# Designing a minibinder against a Bifidobacteriaceae toxin

A phenylalanine on a target strand, flanked by a tryptophan and small hydrophobic residues, marked the site on this Bifidobacteriaceae toxin, whose sequence here may cover just one domain. All structures and effects below were computed, and none was measured.

Target sequence: MAIRFDPKSAYKHFDEDHLNEEEILKAMAKPIWFALVDPNDVSNPPSSKGTVVALVICLRHPGAWQDDLIEVLARPQGKDFLVFHVEHLTDKWFKYWKRWGK

Starting binder, 71 residues: QLSFPELMLRAVELYEALRAANPGLEIPPGFFAEGESPLRAMLRAFSRAARGVRVSPEFLRLFRETRRRAQ

Predicted starting complex, target first:
């Protein structure tokens, strides 16, 4: 499995935002935007040793409207990625996307 | 073609190879452009990031291999 979910942090918003792992994994397979971000730009960064954080913005499910976007933050873990944050797209990362996306 | 997890891993490898050759240099984050292939967008971003900085043999190998996969 190339993408795993951190049991300590990844599920924080699942109930509030009605998220599930299978839906997120399917959404991530067709991202709207992907970036490598500085861990210092993340509010609750994982234990970092000079690594980057992967930011994925995707539609919650196929055919969703643009207002149904999610943000996913993951860190490299060997050949895998550990998702430590998933939430409905916040203003912070929407602005980041628009600033750096072209 | 690469699956998205493979593309994410390749992006990290390219970034780390470029950073390793340029200690202390801030390198901008990668990105995908809307409507463009994620792989081609990543290659364009790293091509721009590599201009004017040191480029290691490891970075060149990874970049060329990735570009070949994009064709």
């Amino acid at each position: 499995m190339a993408i795993r979910f951190d049991p300590k942090s990844a599920y924080k918003h699942f109930d509030e935002d009605h998220l599930n792992e299978e839906e997120i994994l399917k959404a991530m397979a067709k991202p709207i935007w992907f970036a490598l971000v500085d861990p210092n730009d993340v509010s609750n960064p994982p234990s970092s040793k000079g690594t980057v954080v992967a930011l994925v913005i995707c539609l919650r499910h196929p055919g969703a409207w643009q207002d149904d976007l999610i943000e996913v933050l993951a860190r490299p873990q060997g050949k895998d990625f550990l998702v430590f944050h998933v939430e409905h797209l916040t203003d912070k990362w929407f602005k980041y996307w628009k600033r750096w996306g072209k | 073609q690469l699956s998205f997890p493979e593309l994410m891993l390749r992006a990290v490898e390219l970034y780390e190879a470029l950073r390793a050759a340029n200690p202390g240099l801030e390198i901008p984050p990668g990105f995908f452009a809307e409507g463009e292939s994620p792989l081609r967008a990543m290659l364009r971003a790293f091509s721009r990031a590599a201009r004017g900085v040191r480029v290691s043999p490891e970075f060149l190998r990874l970049f060329r291999e990735t570009r070949r996969r994009a064709q």

The binder met the target with its first helix and a short strand. Every change was made in the binder, on the best design so far.

## F4->V

F4->V was a predicted loser for binding the target. In the first helix, F4 had rested against target A29, P31, F34 and V56. Valine touched M28, A29 and P31 but no longer reached F34 or V56, probably being too short to fill this hydrophobic patch.

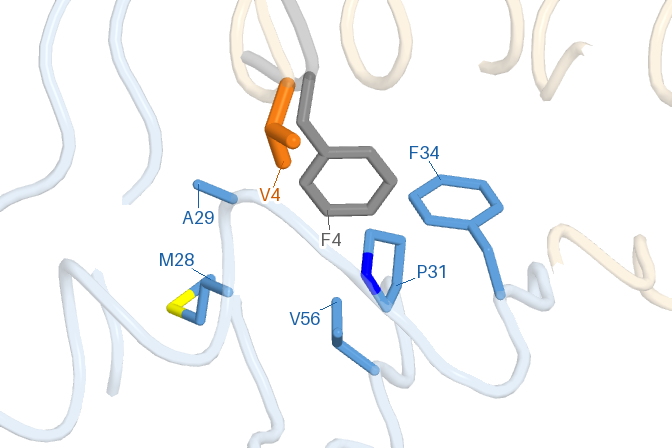
F4->V near target M28, A29, P31, F34 and V56, with the old side chain gray, the new one orange and target residues blue. The close-ups each come from a single predicted structure, whose polar contacts are dashed; only those that persist from model to model count as bonds in the text.

## E16->Y/R19->L/F46->W

E16->Y/R19->L/F46->W gave a worse binder in the prediction. Y16 gained packing and a backbone hydrogen bond at target V52, but leucine could not replace R19's hydrogen bond to the target G50 backbone. W46, in the second helix, only grazed target L36, as F46 had. Binder L7 and A11 also lost packing, so the losses may have outweighed the gain.

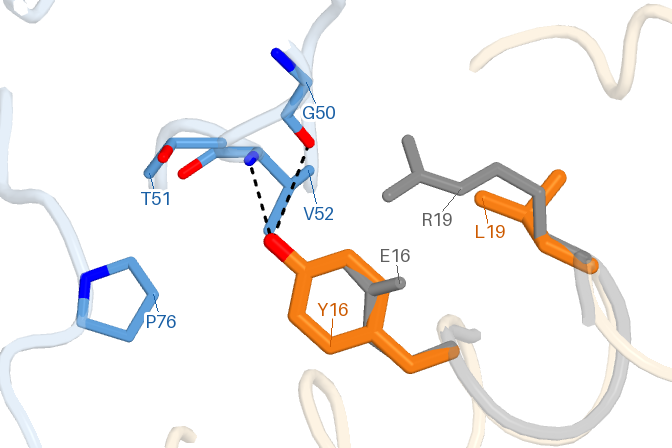
E16->Y/R19->L beside target G50, T51, V52 and P76.

## P5->L/A21->G

Following P5->L/A21->G, the target was predicted to be bound better than by the starting design, and both changes were kept. P5 had touched target I3, whereas the longer leucine covered M1 as well. Position 21 made no lasting contact either way. The pose shifted, and binder E16 gained a hydrogen bond to target T51. Leucine's reach was the likelier cause, though it was not tested alone.

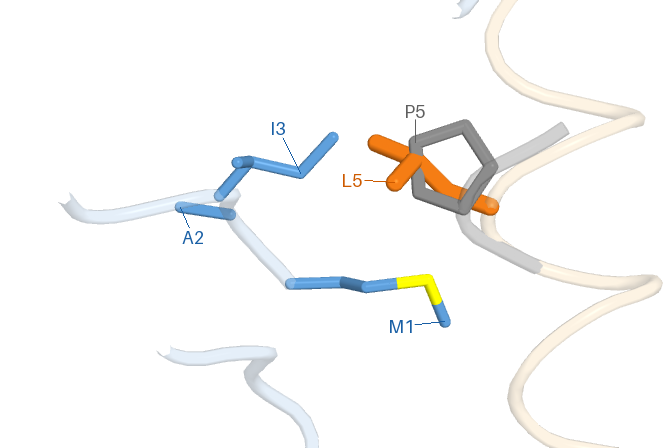
P5->L beside target M1, A2 and I3.

## F4->Y/G30->L

F4->Y/G30->L lost heavily in predicted binding. Of F4's partners, target P31, F34 and V56, tyrosine held only P31, perhaps because its hydroxyl fitted poorly among nonpolar side chains. Position 30, in the binder's strand, only brushed the target as either glycine or leucine.

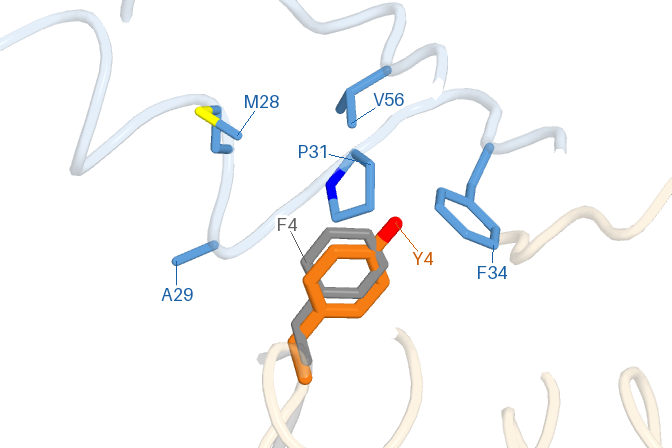
F4->Y with target M28, A29, P31, F34 and V56.

## L9->R/Y15->H/E34->S

L9->R/Y15->H/E34->S made a weaker predicted binder. R9 still lay against target M1 and K79, H15 still met L36 and V52, and position 34 stayed clear of the target. Binder E16 lost its hydrogen bond to target T51, while binder P29 gained contact with target W100. These contacts did not single out a cause.

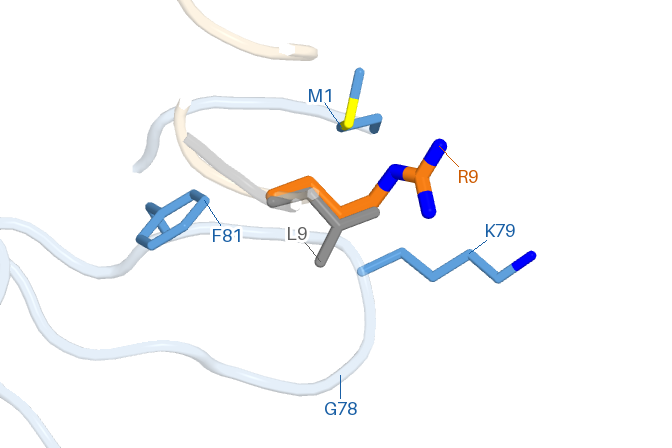
L9->R near target M1, G78, K79 and F81.

## F4->Y/L5->I/L9->K

After F4->Y/L5->I/L9->K, predicted binding fell far below that of the best design so far. Y4 left target P31, F34 and V56 for I3, M28 and A29. I5 kept leucine's partners, while K9 held target M1 but lost K79. The ring's displacement again looked the likeliest problem.

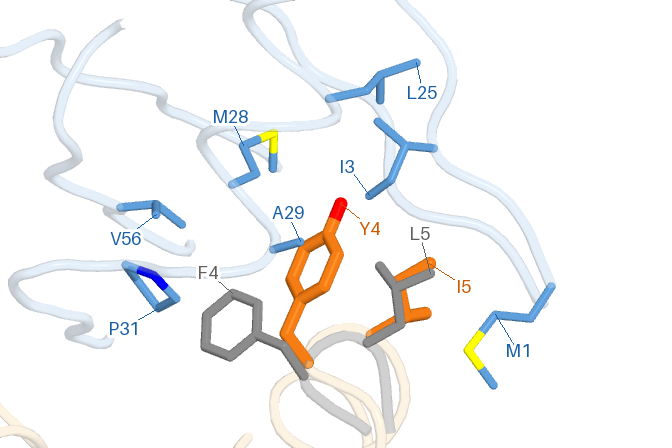
F4->Y/L5->I near target M1, I3, M28, A29, P31 and V56.

## F4->Y/A11->L

F4->Y/A11->L was a large predicted loss, and the binder could not be placed with confidence. Both original residues had contacted target F34, so enlarging them may have crowded that ring. Tyrosine at position 4 had now featured in three large losses, though always alongside other changes.

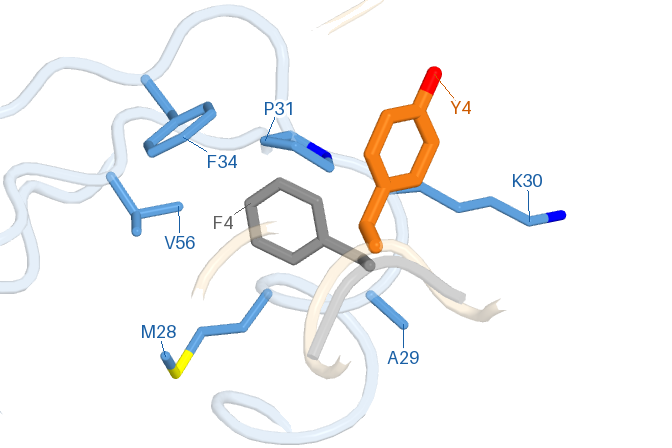
F4->Y with target M28, A29, P31, F34 and V56.

## P29->L/F46->N

P29->L/F46->N yielded a poorer binder by prediction. Leucine supplied the amide hydrogen that proline lacks, and position 29 formed a backbone hydrogen bond with target L36. N46 lost F46's faint contact with that residue. The interface explained little here, but a polar replacement for phenylalanine may have unsettled the binder's own core.

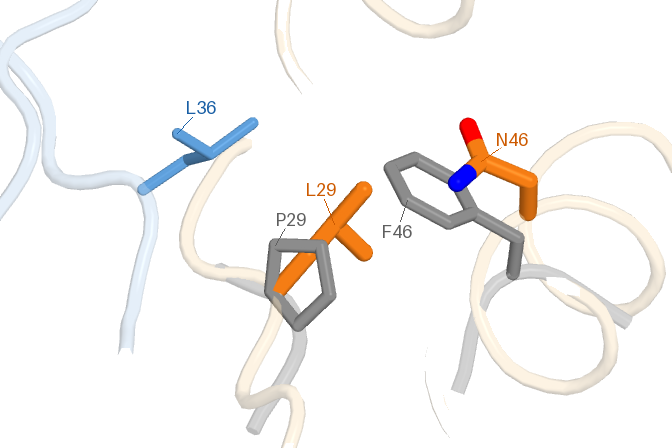
P29->L/F46->N with target L36.

## F31->V/F46->V

With F31->V/F46->V, the target was expected to be bound far worse than by the best design so far. Binder F31 had both packed against target F34 and hydrogen-bonded to its backbone. Valine retained only a glancing touch, and V46 made no stable contact. The pose moved, and binder A11 and Y15 lost packing, suggesting that one or both rings had held the interface in position.

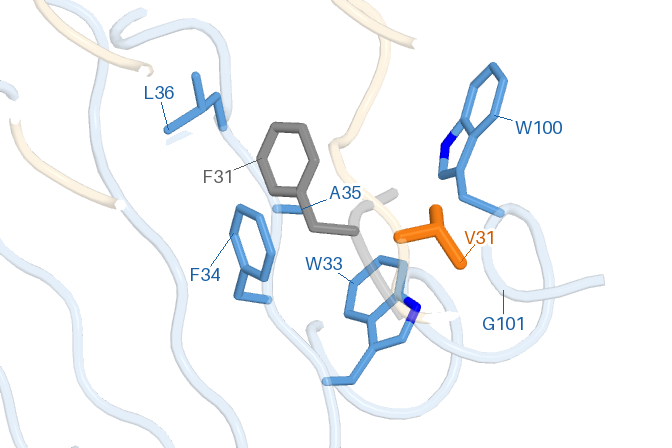
F31->V beside target W33, F34, A35 and L36.

## Q1->A/M8->T/A11->I

Q1->A/M8->T/A11->I lost badly in predicted binding and left no reliable pose. Q1 had been off the interface, but M8 had spanned target F34, V56 and F81, and A11 had sat against F34. Short, polar threonine probably could not cover that surface, and isoleucine may have been too bulky. Both also suit a helix less well.

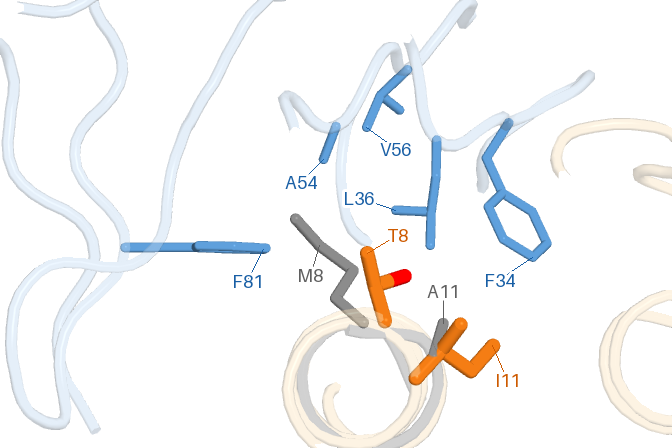
M8->T/A11->I facing target F34, L36, A54, V56 and F81.

## L9->R/I27->L/P29->I

L9->R/I27->L/P29->I produced a better predicted binder, and all three changes were carried forward. In the loop before the strand, I27 had made no lasting contact, but L27 lay along target L36, V37 and D38. I29 formed a backbone hydrogen bond with L36, and binder P28 picked up target V37. R9 kept target M1 but lost leucine's contact with K79. The gain probably came from closer pairing along the target strand, although no change was isolated.

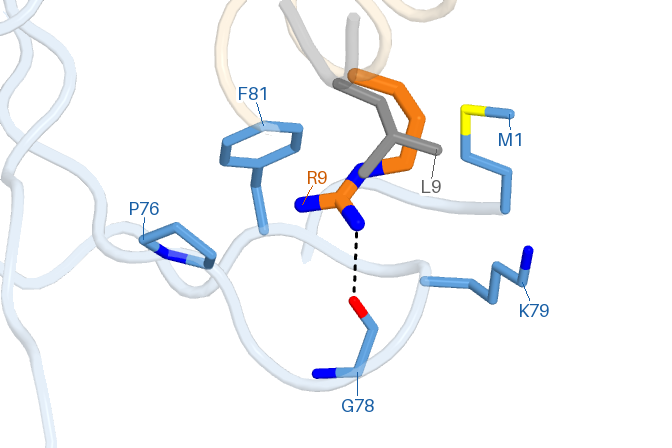
L9->R near target M1, P76, G78, K79 and F81.

## Y15->F/F32->W

Following Y15->F/F32->W, predicted binding matched that of the best design so far, which stayed in place. F15 kept target L36 and V52, suggesting that the tyrosine hydroxyl mattered little. W32 held target I32 and W33 but gave up P31 and F34, so the larger ring brought no evident benefit.

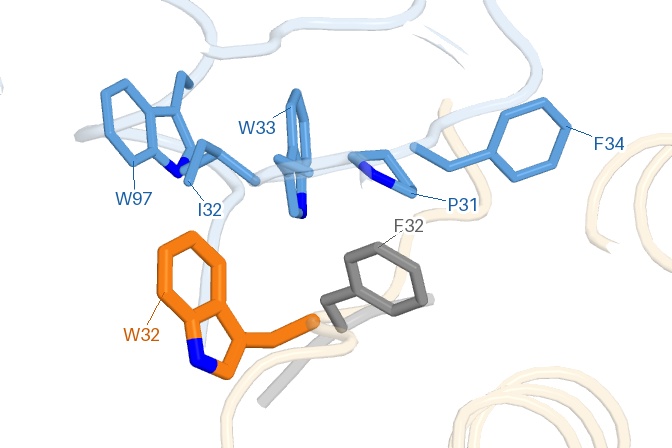
F32->W beside target P31, I32, W33, F34 and W97.

## E6->D/G30->A/F32->Y

E6->D/G30->A/F32->Y was neutral for predicted binding and was not kept. The shorter D6 lost a faint touch on target M1, A30 settled against target W33, and Y32 kept P31, I32 and W33 while losing F34. These small gains and losses may have cancelled.

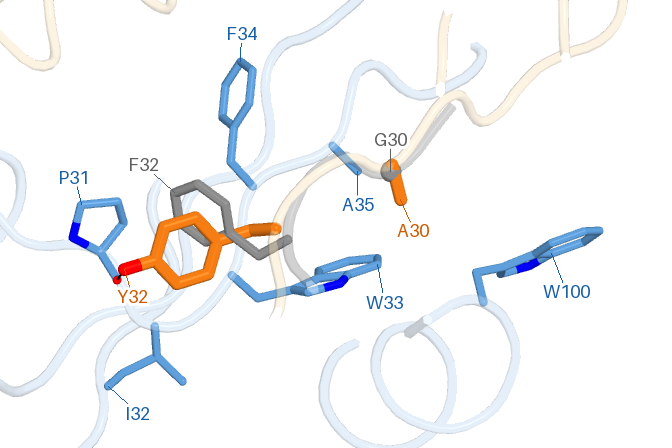
G30->A/F32->Y near target P31, I32, W33, F34, A35 and W100.

## Y15->V/F31->N

Y15->V/F31->N gave a worse predicted binder. V15 still reached target L36 and V52. N31 hydrogen-bonded to target W33 and touched G101, but lost F31's backbone bond with F34 and its packing along F34, A35 and L36. The polar contact was probably a poor substitute for the ring and its strand pairing.

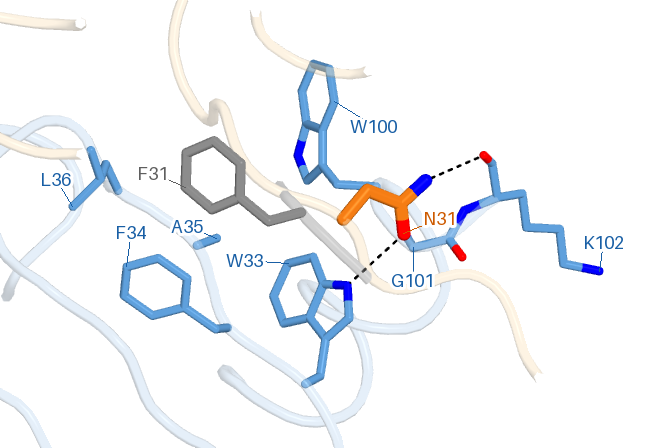
F31->N with target W33, F34, A35, L36 and G101.

## R9->A/Y15->P/L27->I

After R9->A/Y15->P/L27->I, predicted binding was far worse, with no dependable pose. The original residues had contacted target M1, the L36/V52 patch and the L36 to D38 stretch, respectively. Proline probably disrupted the first helix, though shortening R9 and restoring isoleucine at 27 may have contributed.

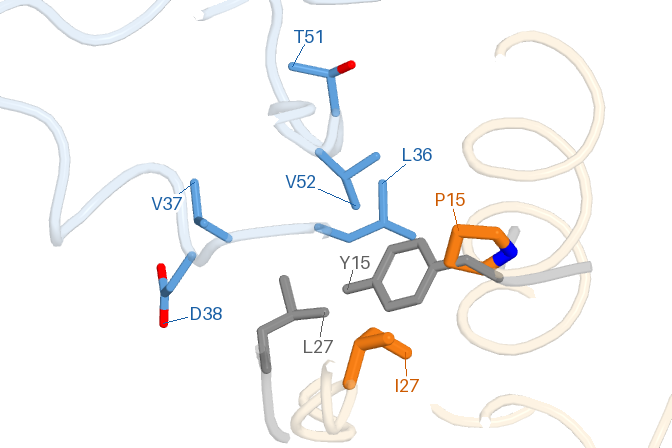
Y15->P/L27->I near target L36, V37, D38, T51 and V52.

## L5->F/G30->N

L5->F/G30->N came out level in predicted binding and was set aside. F5 kept target M1 and I3 but traded A2 and F81 for M28 and A29. N30 hydrogen-bonded to target W33 and the W100 backbone, where glycine had made only light contact. Those bonds may have merely repaid the cost of shedding water.

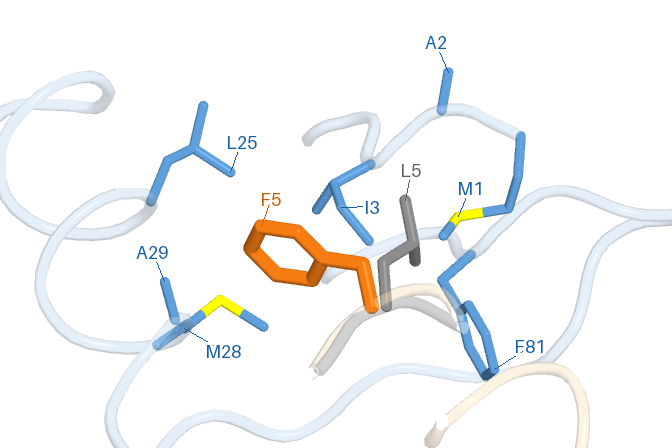
L5->F among target M1, A2, I3, M28, A29 and F81.

## E36->P

E36->P improved predicted binding and was kept. Neither residue made lasting contact with the target from this loop position. Nearby, however, binder A33 gained packing on target P31 and a backbone hydrogen bond with I32, and binder E34 also met I32, while binder F31 and F32 shed some packing. Proline probably restrained the loop in a shape that extended the strand pairing.

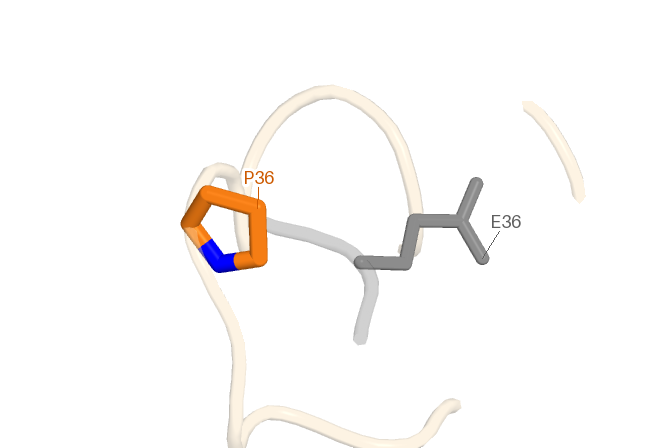
E36->P, with the old binder laid onto the new pose and no target residue close enough to draw.

## P28->F/R48->M

P28->F/R48->M weakened predicted binding and was dropped. F28 added target W33 and A35 to proline's partners V37, Y96 and W100, but binder L27 lost target L36 and V37, and binder A11 lost target F34. M48, in the second helix, gave up arginine's slight touch on target K102. The larger, less constrained residue at 28 may have dislodged its neighbours.

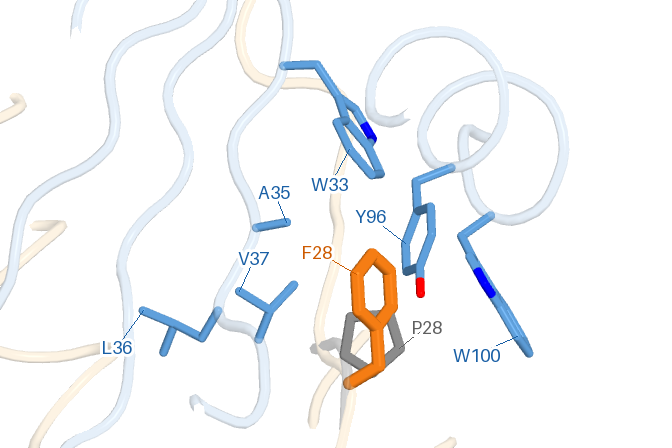
P28->F among target W33, A35, L36, V37, Y96 and W100.

## The final design

The best design overall carried P5->L/L9->R/A21->G/I27->L/P29->I/E36->P. It was predicted to bind far better than the start, with a confidently modelled interface.

Final sequence: QLSFLELMRRAVELYEALRAGNPGLELPIGFFAEGPSPLRAMLRAFSRAARGVRVSPEFLRLFRETRRRAQ

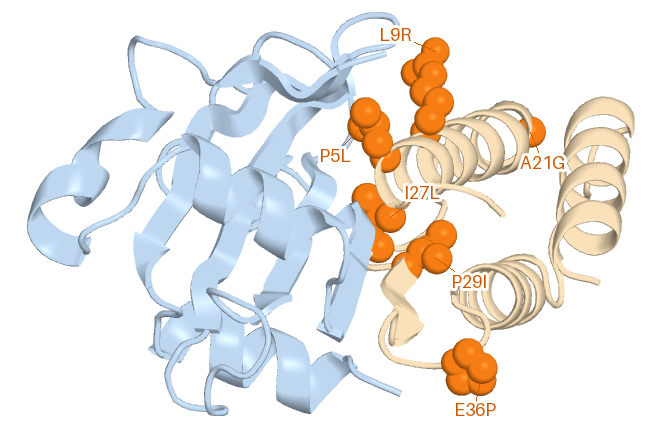
The final complex, with the target pale blue, the binder pale orange and side chains that differ from the start as orange spheres.

## What the target wanted

The predictions favored hydrophobic cover around target F34, supplied by binder F4, M8, a small A11 and F31. F4 and M8 also reached target V56, while M8 and V12 covered F81. Leucine at binder position 5, or comparably phenylalanine, suited target M1 and I3, and tyrosine or phenylalanine at 15 suited L36 and V52.

They also favored backbone pairing along the target strand: binder I29 with L36, F31 with F34, and A33 and E34 with I32. At one end, binder L27 lay along the strand and P28 met target V37, Y96 and W100. At the other, binder P36 appeared to help by shaping the loop. Binder position 30 tolerated alanine or asparagine, and 32 tolerated other aromatics.

Valine at binder position 4 was disfavored on its own. The other warnings came from combined changes: tyrosine at 4, threonine at 8, bulk at 11 or 28, proline within the helix at 15, and replacement of F31 or F46. Extra contacts generally did not help predicted binding when they came with lost packing around target F34 and L36.